Side-chain changes in a minibinder designed against FabR

The target is FabR, a bacterial helix-turn-helix transcriptional repressor, represented by a sequence that may cover only one domain. The site is formed almost entirely by helices and mixes hydrophobic and charged side chains. All structures and binding changes described here are computational predictions, not observations.

Target sequence: FYRHFAELDELGLALVDEGGVALRQLMRQARKRIARNGSAISTSVDTFMEYLGNNSNLFRLMLRESTGVSKPFRTAIKAEIDHFVTELAADLARIADEENRPLSDSKLVADAMVTLVFNQGAEALDATPPEKEALKDKLKTELRMILVGSRTIARHKR

Starting binder: MKKLSRKEIIEELKKLAEKFEKEVEEIKKNGSSSTEGLFLIYILKIPVFFIKIVIKFLEKEDD

Co-folded model of the target and the binder:
């Protein structure tokens, strides 16, 4: 377990040293893409794939440990994913109601979206540039279909 | 050359996560209230999500 501790301390230190720069770059790219009048879904997918390309080691670590030998690591990953999905579900439900465009089953919507984003992120790690463009287009379409489908189901439950 | 103990790394990561959580919340409060707009907010939360995972990994002594 020498490899885990040394690699993990080094990764943690890199995040301390470089995490602020990386996040400021992400925020700048997000603002630039919003200013170009792009759709929110397209902007989000493009921003995610750029972040992934710049931070692939974090994704690889998470994927490795999600099925790895460390039960505490698997538990930590699951807890953070569950929190992320729960927060997104609550926000989706609240804002969809405020828009008068309610969703059917906001928890399932959030779960499906997070699952798709992380699965497509995993596929993108080893993708060529043309394959990454195809994955981006696929993910944008999938997220739109989930929203439209959930809104349509909600309307038919009158 | 900067040398930090594991405890110091954890503390600095907690500070970084808190700072960026506050920045994302400000964007969320000042931004458009739309279902589609939440996607960007939650993409911006992904770095904090990873920092929190790394913090939990570092807090474990054994594997």
């Amino acid at each position: 377990f020498y490899r885990h501790f040394a690699e993990l301390d080094e990764l943690g230190l890199a995040l301390v040293d470089e995490g602020g720069v990386a996040l400021r770059q992400l925020m700048r790219q997000a603002r630039k893409r919003i200013a170009r009048n792009g759709s929110a879904i397209s902007t989000s997918v493009d921003t995610f794939m750029e972040y992934l390309g710049n931070n692939s080691n974090l994704f690889r670590l998470m994927l490795r440990e999600s099925t790895g030998v460390s039960k505490p690591f698997r538990t930590a990953i699951k807890a953070e994913i569950d929190h992320f999905v729960t927060e997104l579900a609550a926000d989706l439900a609240r804002i969809a109601d405020e828009e008068n465009r309610p969703l059917s089953d906001s928890k399932l919507v959030a779960d499906a979206m997070v699952t798709l984003v992380f699965n497509q992120g995993a596929e993108a790690l080893d993708a060529t540039p043309p394959e990454k463009e195809a994955l981006k287009d696929k993910l944008k379409t999938e997220l739109r279909m989930i929203l439209v489908g959930s809104r349509t189901i909600a309307r038919h439950k009158r | 050359m900067k040398k930090l103990s594991r405890k110091e790394i954890i503390e600095e990561l907690k500070k970084l996560a808190e700072k960026f959580e506050k920045e994302v919340e400000e964007i969320k409060k000042n931004g458009s209230s739309s279902t589609e707009g939440l996607f960007l907010i939650y993409i911006l939360k992904i770095p904090v999500f990873f920092i929190k995972i790394v913090i939990k990994f570092l807090e474990k002594e054994d594997d």

The binder has 63 residues and meets the target with two helices. Every mutation is in the binder, and each variant is built on, and compared with, the running best.

Applied to the starting design, the combination of Tyr42→Phe, Phe49→Leu, Phe57→Gln and Leu58→Val is predicted to disfavor binding. Without its hydroxyl, binder residue 42 loses hydrogen bonds to target Asp91 and the backbone of Glu87 and Leu88. Binder Leu49 and Gln57 also cover less hydrophobic surface than the rings they replace, so several losses may contribute.

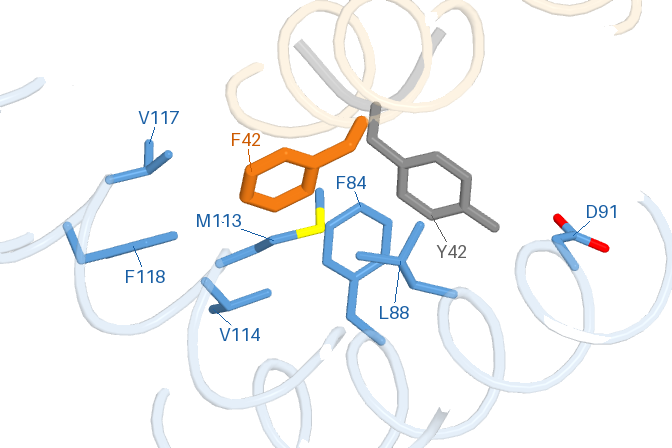
Tyr42→Phe near target Phe84, Leu88 and Asp91, with the old side chain gray, the new one orange and target residues blue. The close-ups each come from a single predicted structure, whose polar contacts are dashed; the discussion ignores those that don't recur across predictions.

For the Glu36→Asp, Phe50→Arg variant, the interface is predicted to bind far worse. In the second helix, the shorter Asp36 loses the salt bridge to target Arg151. Binder Arg50 puts a charge against target Phe59 and Met62, probably a costly place to shed water.

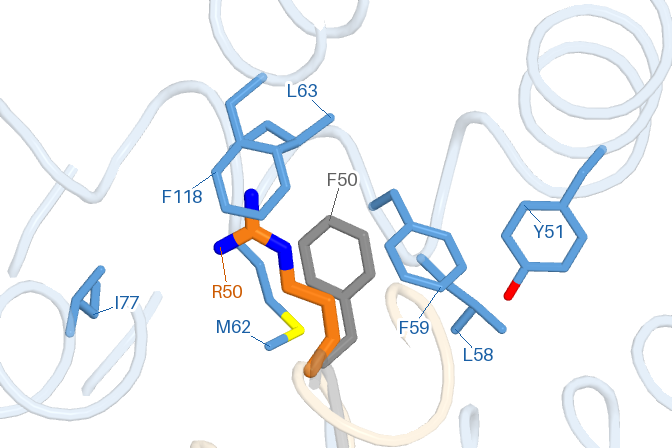
Phe50→Arg with target Tyr51, Leu58, Phe59 and Met62.

When Leu13→Lys and Phe50→Lys are modeled, the complex is strongly destabilized. On the first helix, Lys13 trades packing against target Leu15 and Val16 for a hydrogen bond to the Gly12 backbone. Of its former partners, binder residue 50 keeps only target Leu58. Both mutations bring charge to nonpolar surfaces, a likely reason for the decline.

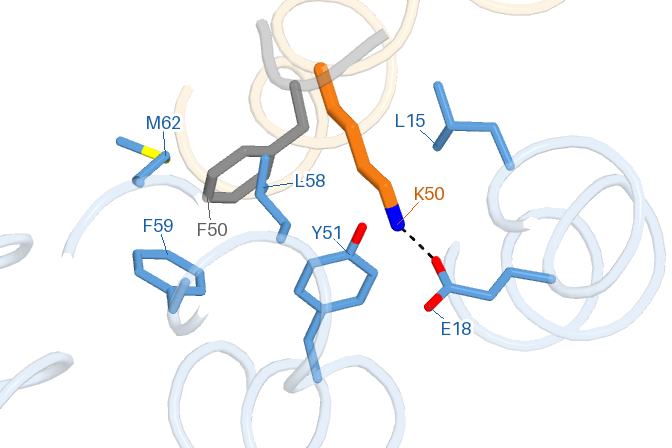
Phe50→Lys with target Tyr51, Leu58, Phe59 and Met62.

In the Ile9→Met, Phe39→Leu, Ile53→Lys, Leu58→Thr variant, the binder's predicted hold is weaker. Binder Leu39 gives up target Ile41, Met113 and Leu147, while Thr58 only grazes target Leu8. Binder Lys53 forms a salt bridge with target Glu80 but leaves Met62. That bridge and the wider reach of binder Met9 apparently do not repay the lost packing.

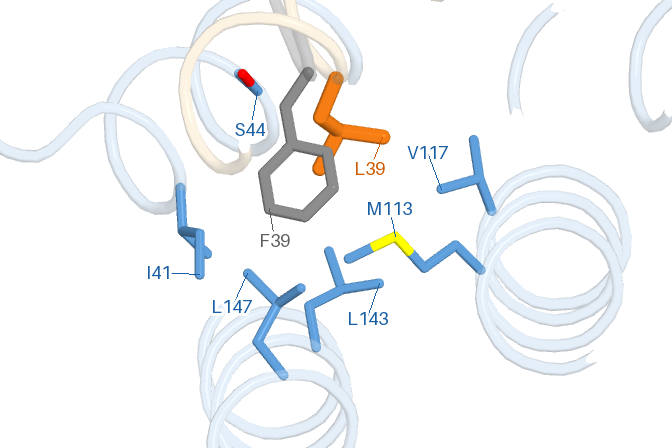
Phe39→Leu with target Ile41, Met113, Leu143 and Leu147.

Applied to the running best, still the starting design, Glu36→Val with Leu38→Lys strongly disfavors binding in the model. Binder Val36 retains its packing but cannot pair with target Arg151. Binder Lys38 leaves target Leu92 and Ile95 and lies near Arg94, whose like charge probably repels it.

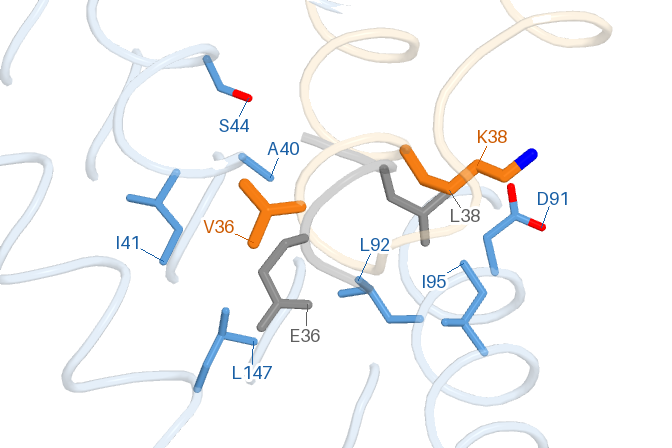
Glu36→Val and Leu38→Lys with target Ile41, Leu92, Ile95 and Leu147.

For the Leu38→Phe, Phe50→Leu, Lys52→Asn, Asp62→Arg variant, the computed interface binds worse. Despite its greater size, binder Phe38 loses target Leu92, suggesting a poorer fit. Binder Leu50 loses target Tyr51, Asn52 scarcely reaches target Glu80, and binder residue 62 makes no lasting contact in either form.

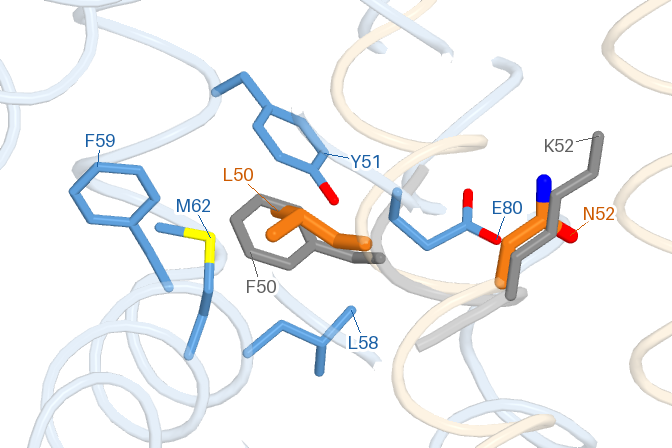
Phe50→Leu and Lys52→Asn with target Tyr51, Leu58, Phe59, Met62 and Glu80.

When Leu4→Phe and Lys56→Asn are modeled, the complex is essentially unaffected. Binder Phe4, in a loop, rests on target Leu13 as the leucine does. Binder Asn56 keeps target Ala76 but loses the salt bridge to Glu80, which therefore seems to contribute little. Neither mutation is retained.

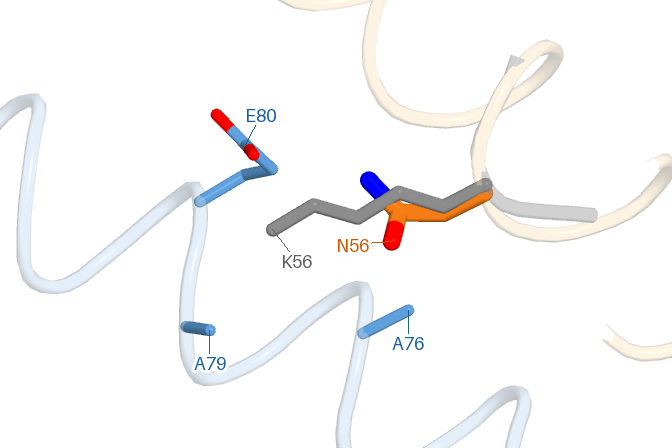
Lys56→Asn with target Ala76 and Glu80.

In the Phe49→Met, Lys60→Ile variant, the binder's predicted hold is stronger. Binder Met49 loses target Met62 but keeps Glu80, Ile81, Phe84 and Phe118, among which its flexible chain may settle more easily. Binder Ile60 offers an uncharged surface to target Pro72 and Phe73. Their shares cannot be separated, and both are carried forward.

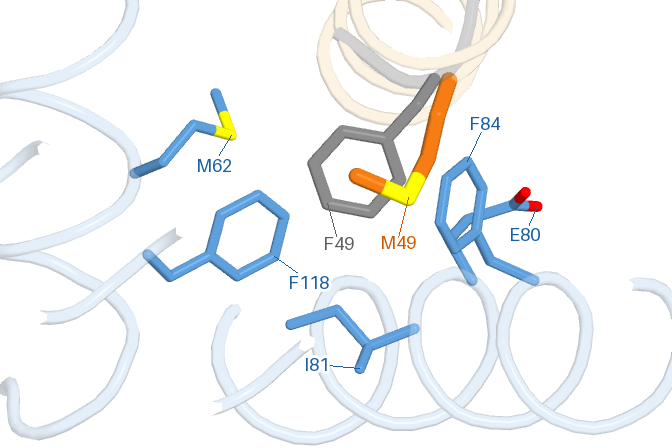
Phe49→Met with target Met62, Glu80, Ile81, Phe84 and Phe118.

Applied to the running best, the set Ile27→Val, Phe39→Val, Tyr42→Phe and Pro47→Gly is predicted to be roughly binding-neutral. Binder residues 27 and 47 largely lose contact, and Phe42 again lacks the hydrogen bonds. However, the pose shifts: binder Val39 moves to target Ile34, Ala40 and Thr43, and Glu36 pairs with target Arg31. These contacts may offset the losses, but the set is not kept.

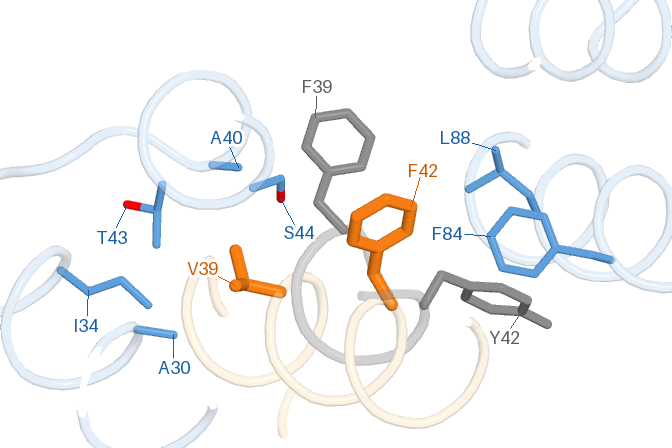
Phe39→Val and Tyr42→Phe with target Ile34, Ala40, Thr43 and Phe84, the old binder being superposed on the new pose.

For the Glu23→Ala, Val54→Ile variant, the modeled interface binds about as well as before. Binder Ala23 forfeits a salt bridge to target Arg31, whereas Ile54 extends from target Leu15 to Leu8, Leu58 and Met62. Gain and loss may cancel, and the running best stands.

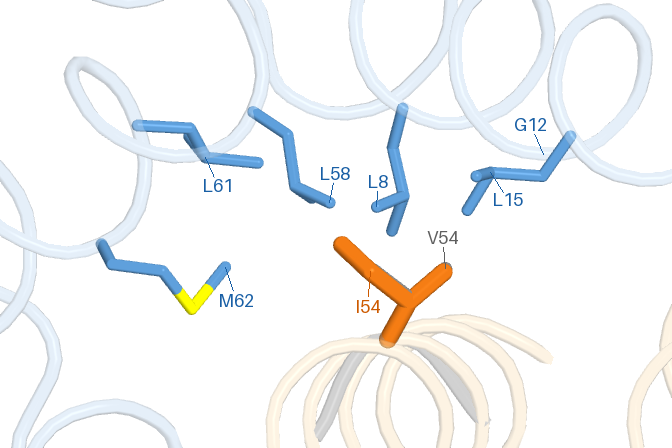
Val54→Ile with target Leu8, Leu15, Leu58 and Met62.

When Ser32→Lys, Phe39→Val, Lys45→Arg and Glu61→Ala are modeled, the complex is stabilized. Binder Val39 meets target Ile41 and Met113 with less bulk, and nearby Thr35 gains target Leu92, Ile95 and Ala96. Binder Lys32 has no steady partner, Arg45 loses the salt bridge to target Glu87, and Ala61 keeps only target Phe5. The contacts do not clearly explain the gain. All four mutations are carried forward.

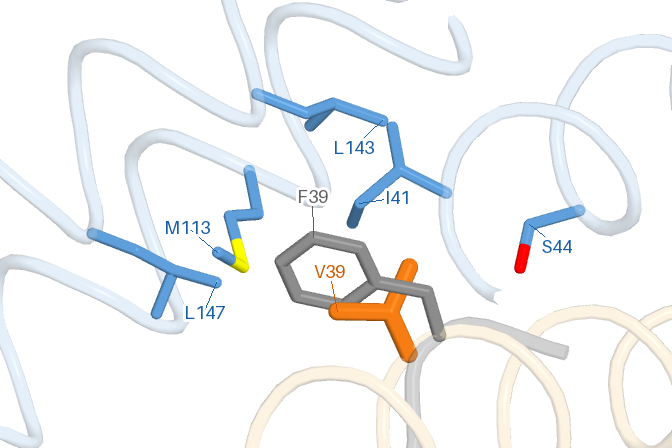
Phe39→Val with target Ile41 and Met113.

In the Phe20→Leu, Ile60→Val variant, the binder's predicted hold is about unchanged. Binder Leu20 keeps target Leu23 but loses Met27, and Val60 still touches target Pro72 and Phe73. Smaller hydrophobic side chains appear tolerated at both positions, though neither is adopted.

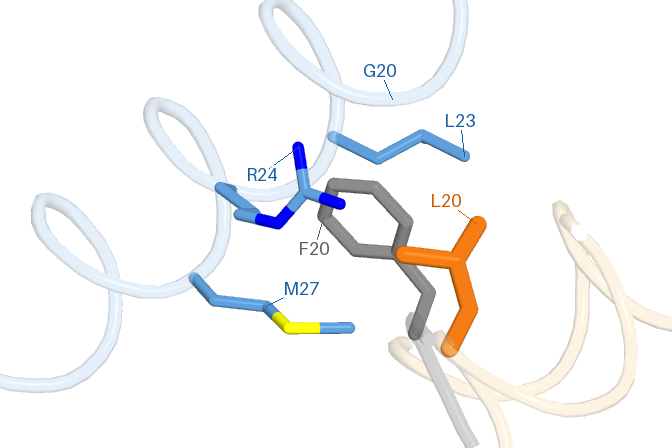
Phe20→Leu with target Leu23 and Met27.

Applied to the running best, the combination of Phe20→Gln, Thr35→Leu, Leu44→Ala and Phe50→Met is expected to disfavor binding. At the start of the second helix, Leu35 loses hydrogen bonds to target Glu99 and Arg151, along with packing on Leu92, Ile95 and Ala96, plausibly the main cost. Binder Gln20 and Ala44 lose target Met27 and Ala30, respectively, while Met50 keeps most of its partners.

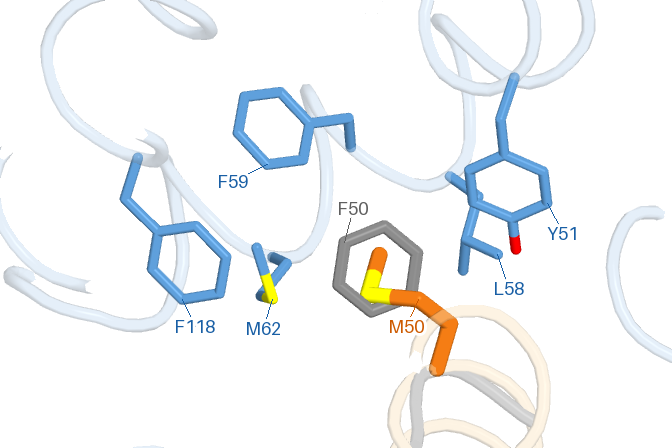
Phe50→Met with target Tyr51, Leu58, Phe59, Met62 and Phe118.

For the Arg6→Thr, Phe20→Met, Tyr42→Gly, Ile60→Met variant, the interface is predicted to bind far worse. Binder Gly42 removes both the ring lying on target Phe84 and Leu88 and the hydroxyl bonded to Asp91, and may also loosen the helix. The other changes look milder: binder Thr6 hydrogen-bonds to target Asp9 in place of a salt bridge, Met20 loses target Met27, and Met60 keeps its partners.

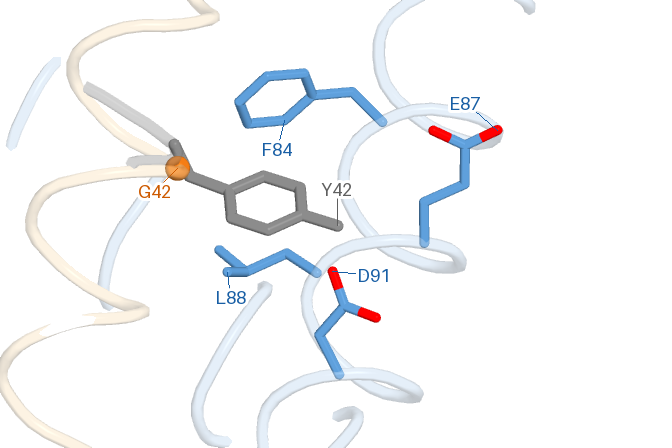
Tyr42→Gly with target Phe84, Glu87, Leu88 and Asp91.

When Val24→Leu, Lys28→His, Phe50→Leu and Phe57→Ile are modeled, the complex is largely unaffected. Binder Leu24 stays on target Met27, while His28 sheds both attraction to target Asp91 and repulsion from Arg94. Binder Leu50 and Ile57 cover less surface but remain on hydrophobic target residues, including Phe59 and Phe73, respectively, which may suffice. The running best stands.

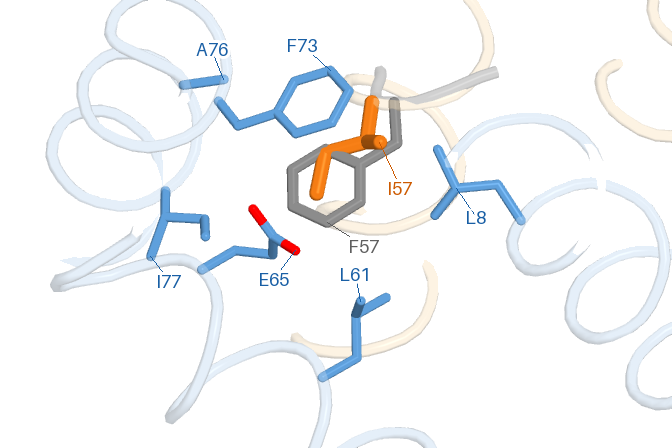
Phe57→Ile with target Leu8, Leu61, Phe73 and Ile77.

In the Phe20→Gln, Ile46→Phe, Phe50→Met, Val54→Met variant, the binder's predicted hold is stronger. Binder Met54 reaches beyond target Leu15 to Leu8, Leu11 and Leu58, and Phe46 lies against target Phe48 and Phe59. Binder Arg45 also gains a salt bridge to target Asp91. Because binder Gln20 and Met50 appear in a weaker variant too, the gain may come from positions 46 and 54 or from the combination. All four are carried forward.

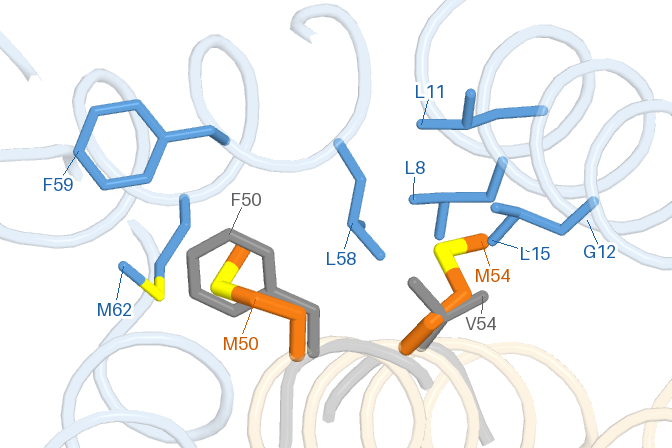
Phe50→Met and Val54→Met with target Leu8, Leu11, Leu15, Leu58, Phe59 and Met62.

Applied to the running best, Thr35→Leu with Leu38→Ala is predicted to disfavor binding. Binder Leu35 reaches target Leu103 and Leu147 but cannot hydrogen-bond to Arg151, and neighboring Glu36 loses its salt bridge to that arginine. Binder Ala38 only brushes target Leu92 and Ile95. The added packing apparently fails to make up for these losses.

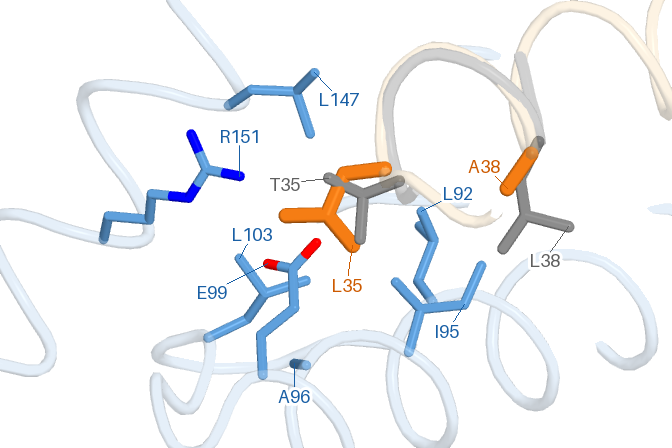
Thr35→Leu and Leu38→Ala with target Leu92, Ile95, Leu103, Leu147 and Arg151.

The best design overall carries Phe20→Gln, Ser32→Lys, Phe39→Val, Lys45→Arg, Ile46→Phe, Phe49→Met, Phe50→Met, Val54→Met, Lys60→Ile and Glu61→Ala. It is predicted to bind far better than the starting design, and its interface is modeled with confidence.

Final binder: MKKLSRKEIIEELKKLAEKQEKEVEEIKKNGKSSTEGLVLIYILRFPVMMIKIMIKFLEIADD

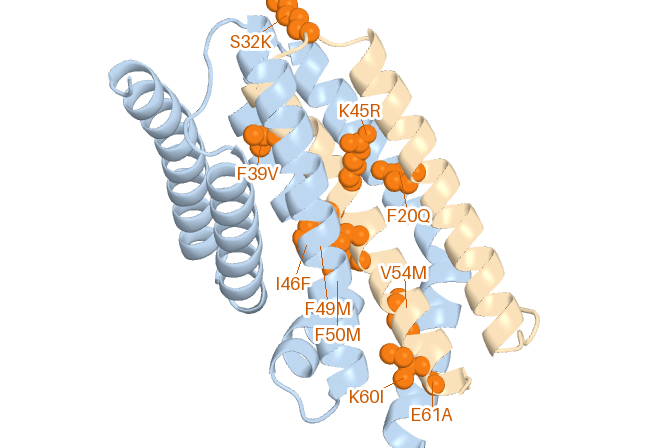
The final complex, with the target pale blue, the binder pale orange and side chains that differ from the start shown as orange spheres.

Although no mutation is tested alone, the predictions favor an interface carried mainly by the binder's second helix. Near its start, they favor Thr35 and Glu36 as polar partners for target Arg151, Leu38 against target Leu92 and Ile95, and a compact Val39 beside target Ile41 and Met113. Binder position 42 is best served by tyrosine, which packs on target Phe84 and Leu88 while hydrogen-bonding to Asp91, although phenylalanine is tolerated in a shifted pose.

Farther along, the predictions favor hydrophobic side chains, not necessarily aromatic ones: binder Phe46 against target Phe48 and Phe59, Met49 against target Ile81 and Phe84, Met50 against target Leu58, Phe59 and Met62, and Met54 against target Leu8, Leu11 and Leu15. Nonpolar residues at binder positions 53, 57 and 60 cover the surface around target Phe73 and Ile77. Binder positions 4, 20 and 56 appear more permissive.

The changes to avoid, judging from the weakest predictions, are positive charge at binder positions 38 and 50, glycine at 42, and loss of the polar contacts with target Arg151.